Q: What are the two sequences?

A: The target, a bacterial response regulator: MKKILIVDDSVSIANAMRRALESLRYEVETLHESATFFDGRVTAFDPDLLILDINMPRFDGFYVLEMAKKINTCPRAKFLMCSTKIFEQDLNRARSLGADDFLIKPFNAAELTAKISALIGPP

The starting binder, a nanobody numbered sequentially along its chain: QVQLVESGGGLVQAGGSLRLSCAASGSLFGILQMGWYRQAPGKQRELVAAIYSSGSIAYADSVKGRFTISRDNAKNTVYLQMNSLKPGDTAVYYCNLVKATEHHPDAYWGQGTQVTVSS

Q: Where do they meet?

A: The target offers a largely hydrophobic patch, formed by F38 and F59 in loops and Y63, M67 and I71 in helix, with D39, G40 and T43 alongside. The binder's CDR3 covers much of the patch, CDR1 reaches F38, and CDR2 lies over D39 and G40. Its framework meets the target's I71 and N72. All structures and outcomes here are computed predictions, untested by experiment.

Q: True or false: with V98F, the binder is predicted to bind less well than the starting design.

A: True, far less well. The binder's V98, in CDR3, rests against the target's M67 and I71. With phenylalanine there, the model cannot place the binder reliably. The patch is hydrophobic, but a rigid ring may be too bulky for this spot. Valine stays.

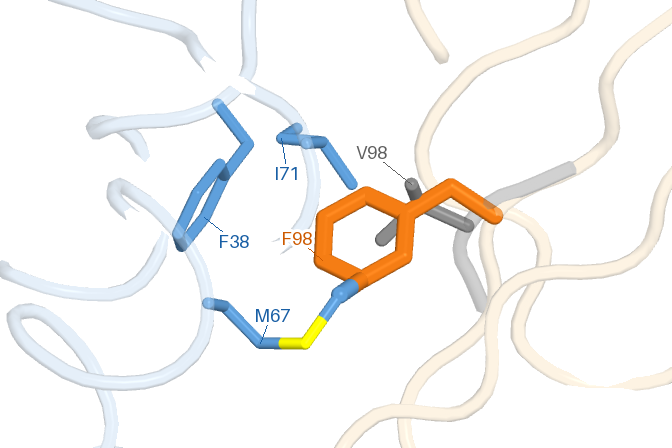
V98F beside the target's F38, M67 and I71, with the old side chain gray, the new one orange and target residues blue. In every panel, a dashed line is a polar contact in that particular model; the description keeps to bonds found in a majority of the models.

Q: Does A58S represent a predicted improvement in binding?

A: Yes, an improvement. Alanine and serine at this CDR2 position both only graze the target's T43, and the binder's Y52 loses its hydrogen bond to that threonine. A hydroxyl may suit this polar edge, but the contacts do not explain the gain. A58S is carried into the working design, the best so far.

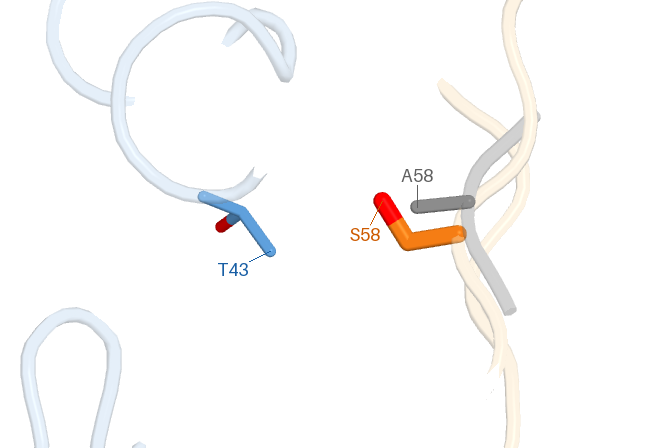
A58S near the target's T43.

Q: In the model, does A107V tighten or loosen the complex?

A: It loosens it. The binder's A107, in CDR3, sits against the target's M67, whereas valine meets K70 and I71. The binder's T101 gains a backbone hydrogen bond to the target's Y63, but its H104 leaves Y63 and its P105 leaves F38 and F59. The branched side chain seems to push the loop out of place, so alanine is kept.

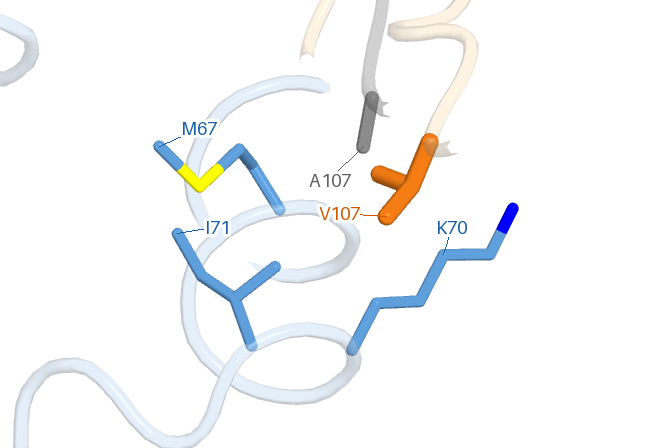
A107V with the target's M67, K70 and I71.

Q: True or false: with D106Y, predicted binding falls below that of the working design.

A: False; it is expected to bind about as well. Either residue at this CDR3 position merely brushes the target's M67, so the ring apparently finds little to bury itself against. The edit is not kept.

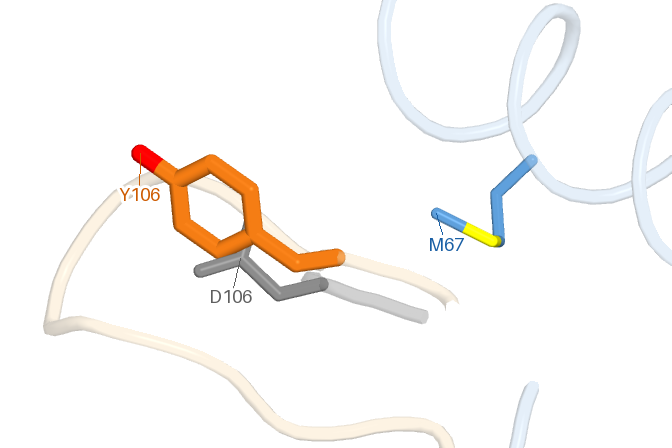
D106Y near the target's M67.

Q: Is Y52R expected to improve binding?

A: No, it is a large regression. The binder's Y52, in CDR2, lies over the target's D39 and G40. Arginine could in principle pair with the aspartate, yet no dependable complex emerges. Glycine leaves the backbone exposed, and a flat ring probably covers it better than a flexible, charged chain. Tyrosine stays.

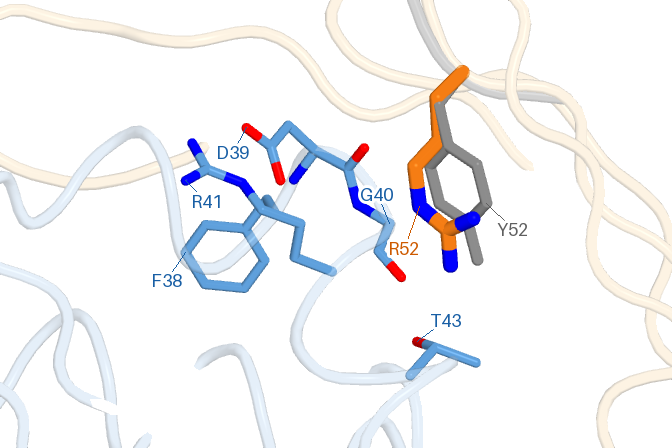
Y52R laid onto the earlier design's pose, with the target's F38, D39, G40, R41 and T43.

Q: Does P105A tighten or loosen the modelled complex?

A: It loosens it greatly. The binder's P105, in CDR3, nestles among the target's F38, F59 and M67, while alanine reaches only F59. Proline's ring fits well against aromatic faces and restrains the backbone, so the edit probably costs both packing and loop shape. Proline remains.

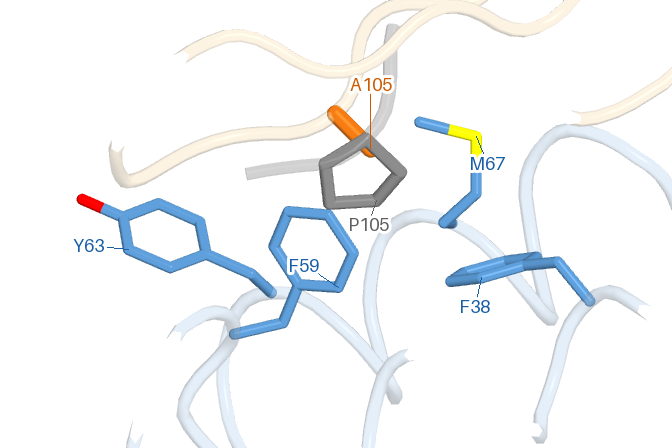
P105A among the target's F38, F59, Y63 and M67.

Q: True or false: E102W leaves the binder with weaker predicted binding.

A: True, it binds less well in the model. Glutamate and tryptophan at this CDR3 position are both only marginally in touch with the target's R58. The contacts give no clear reason for the loss, and the edit is dropped.

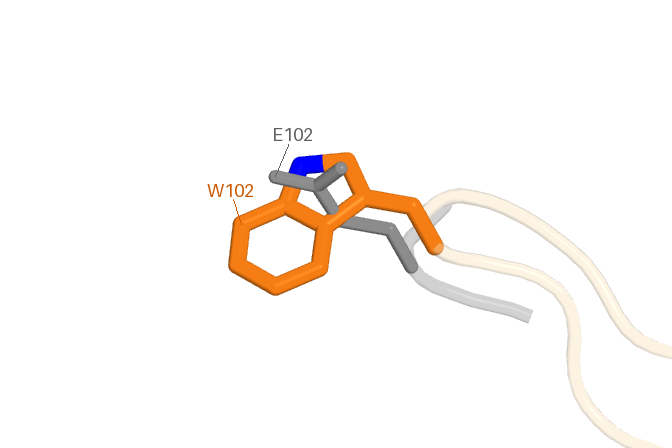
E102W, with no target residue close enough to be drawn.

Q: Is E102L an improvement in the predictions?

A: No; binding is neither better nor worse. Leucine also just skims the target's R58. The glutamate's charge therefore seems dispensable, and tryptophan's penalty may come from its bulk. The working design keeps E102.

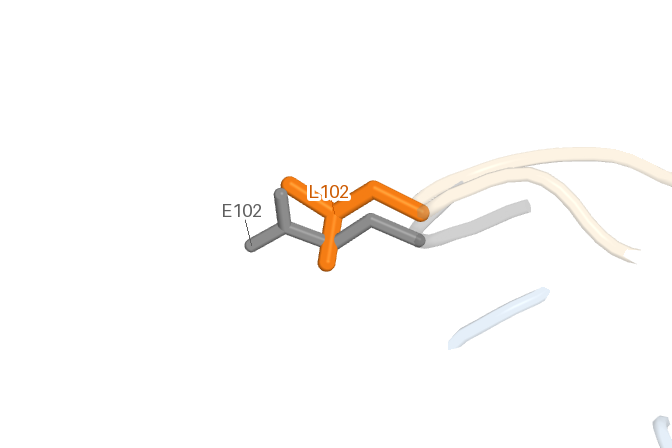
E102L, with no target residue within drawing range.

Q: Does the model show V98L tightening or loosening the complex?

A: Tightening it. In the working design, the binder's V98 contacts the target's I71, while leucine reaches F38 and M67 instead. The backbone of the binder's E102 also gains a hydrogen bond to the target's R58. Leucine is longer than valine and more adaptable than phenylalanine, which may let it fill the space without crowding. V98L joins A58S in the working design.

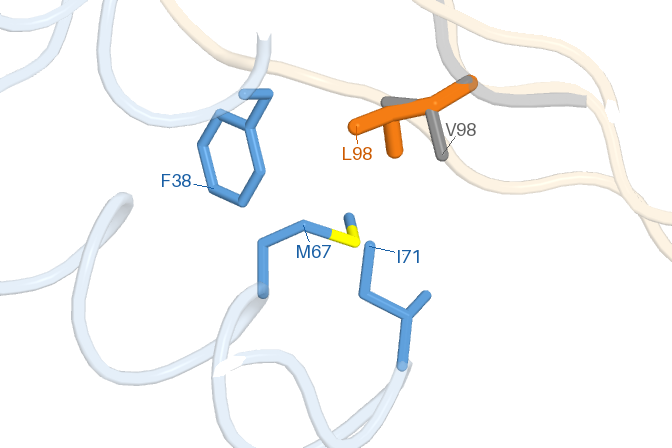
V98L with the target's F38, M67 and I71.

Q: True or false: with Y52W, the binder is expected to fall short of the working design.

A: True, by a wide margin. Tyrosine's fit over the target's D39 and G40 gives way to a complex the model cannot settle on. Being aromatic is evidently not enough, and the wider indole may not fit here. Y52 is retained.

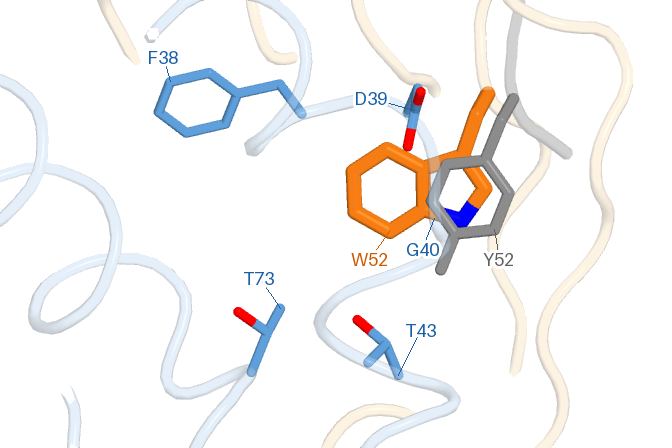
Y52W with the target's F38, D39, G40, T43 and T73.

Q: Does H104R make for better predicted binding?

A: No, it is a regression. The binder's H104, in CDR3, leans on the target's Y63, and arginine does too. Since the contact survives, the difference may lie in its quality, with a compact ring fitting the tyrosine better than a long, charged chain. Histidine stays.

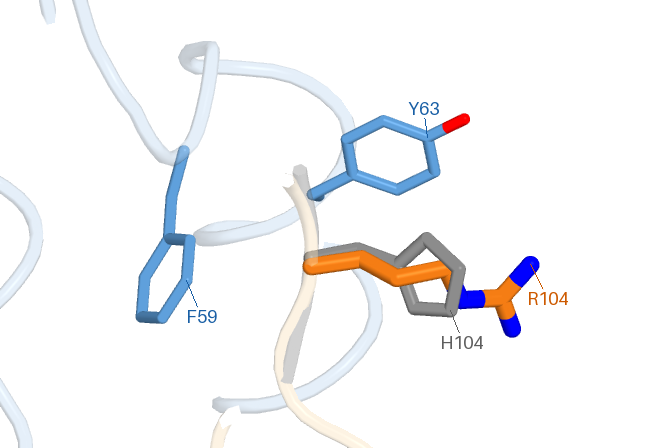
H104R beside the target's F59 and Y63.

Q: And does H104N tighten or loosen the computed complex?

A: It loosens it sharply. With asparagine replacing the histidine that meets the target's Y63, the binder's position becomes uncertain. Asparagine can mimic some of histidine's hydrogen bonding but offers less flat surface. Together with the arginine result, this suggests that the ring matters, and H104 is kept.

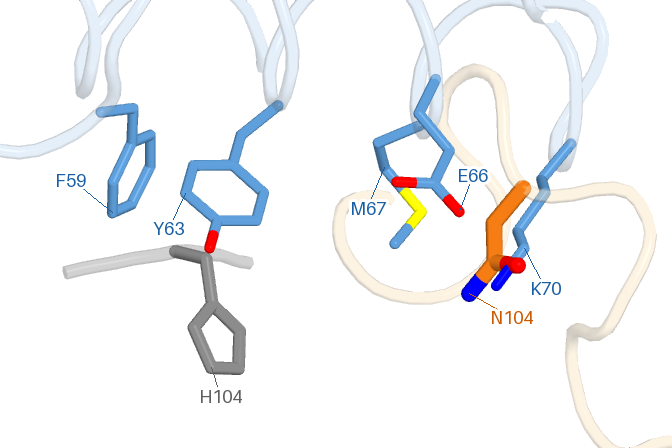
H104N laid onto the earlier design's pose, with the target's F59, Y63, E66, M67 and K70.

Q: True or false: L32F lowers predicted binding.

A: True, and by a lot. The binder's L32, in CDR1, presses against the target's F38. Phenylalanine might offer ring stacking, but the model finds no trustworthy arrangement with it. As at binder position 98, there may be room for leucine and too little for a ring. L32 stays.

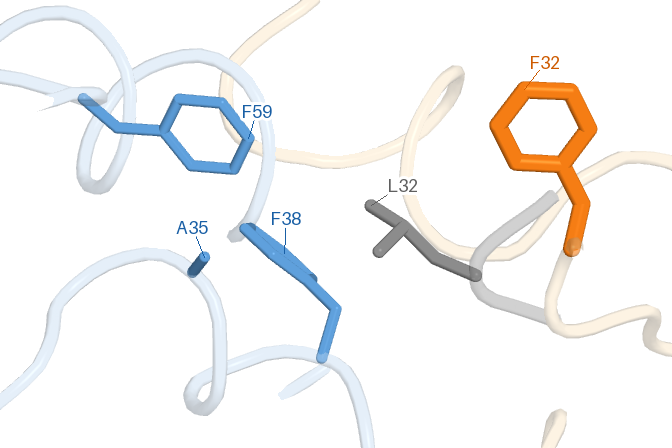
L32F laid onto the earlier design's pose, with the target's A35, F38 and F59.

Q: Does L98G improve binding in the model?

A: No, it is much worse. Glycine removes the side chain that meets the target's F38 and M67, and no convincing binding mode remains. It probably leaves a cavity and makes CDR3 floppier. Of the residues tried here, the mid-sized aliphatic ones fare best, and leucine is kept.

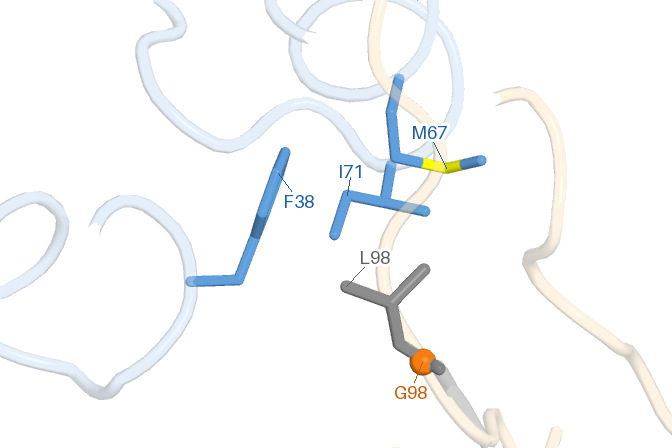
L98G laid onto the earlier design's pose, with the target's F38, M67 and I71.

Q: Is Y52H predicted to tighten or loosen the complex?

A: To loosen it, though less than arginine or tryptophan. Histidine still covers the target's D39 and G40 and adds a hydrogen bond to the backbone of F38. The binder's S54 also gains one to the backbone of the target's D39. These bonds apparently do not make up for losing tyrosine's larger, less polar ring, so Y52 remains.

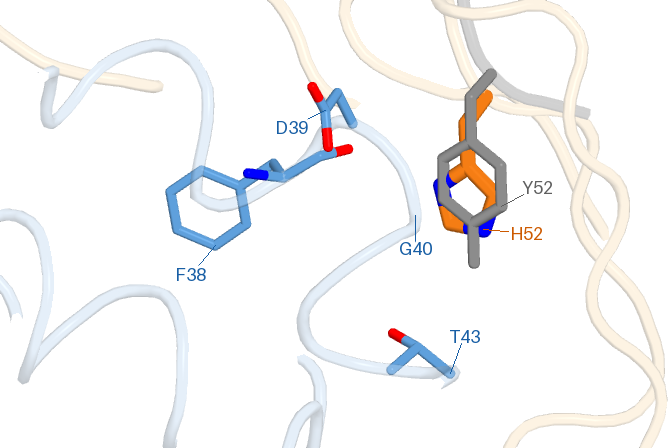
Y52H with the target's F38, D39, G40 and T43.

Q: True or false: with S54N, the modelled binder no longer binds as well as the working design.

A: False; it is predicted to bind better. The binder's S54, in CDR2, hardly reaches the target's D39. Asparagine settles against D39 and G40 and hydrogen-bonds to the backbone of D39 through both its side chain and its own backbone. The binder's Y52 now also rests against the target's T43. The longer amide side chain seems well matched to this loop's exposed backbone, and S54N is kept.

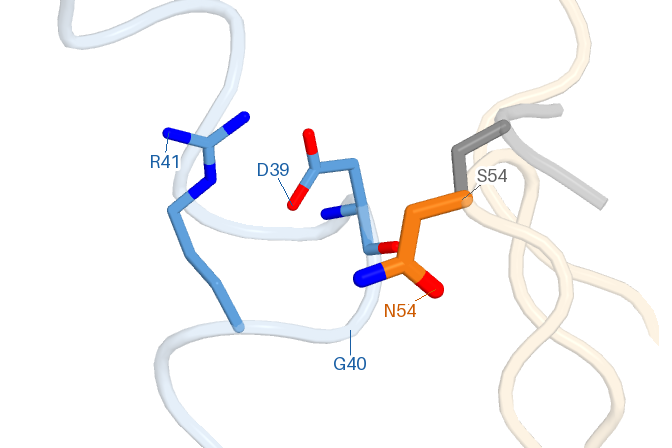
S54N beside the target's D39, G40 and R41.

Q: Which design comes out best overall?

A: The one carrying S54N+A58S+V98L. It is predicted to bind far better than the start, with a confidently modelled interface.

Its sequence is: QVQLVESGGGLVQAGGSLRLSCAASGSLFGILQMGWYRQAPGKQRELVAAIYSNGSISYADSVKGRFTISRDNAKNTVYLQMNSLKPGDTAVYYCNLLKATEHHPDAYWGQGTQVTVSS

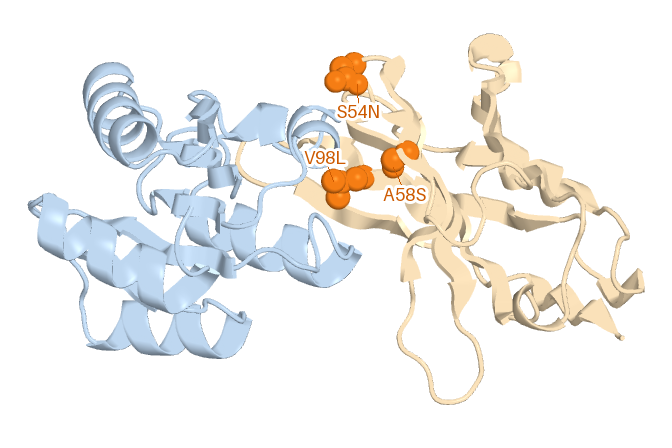
The whole final complex, with the target pale blue, the binder pale orange and the side chains changed by S54N+A58S+V98L as orange spheres.

Q: What does this target want from a binder?

A: The predictions favor a close, moderately sized hydrophobic fit around the target's F38, F59 and M67. On the binder, that means leucine at 32 and 98, proline at 105 and a small alanine at 107, with histidine at 104 against the target's Y63. Over the target's D39 and G40, they favor tyrosine at binder position 52 and asparagine at 54 to bond with the backbone. Serine at binder position 58 helps for unclear reasons. The binder's Y37, R45 and A100 meet the target's I71, N72 and F59 respectively, but alternatives there are untested.

The predictions argue against phenylalanine at binder positions 32 and 98, stripping down 98 or 105, enlarging 107, and the replacements tried for Y52 and H104, even when these add hydrogen bonds. At the peripheral positions 102 and 106, added hydrophobic surface brings no predicted gain, and tryptophan at 102 is best avoided.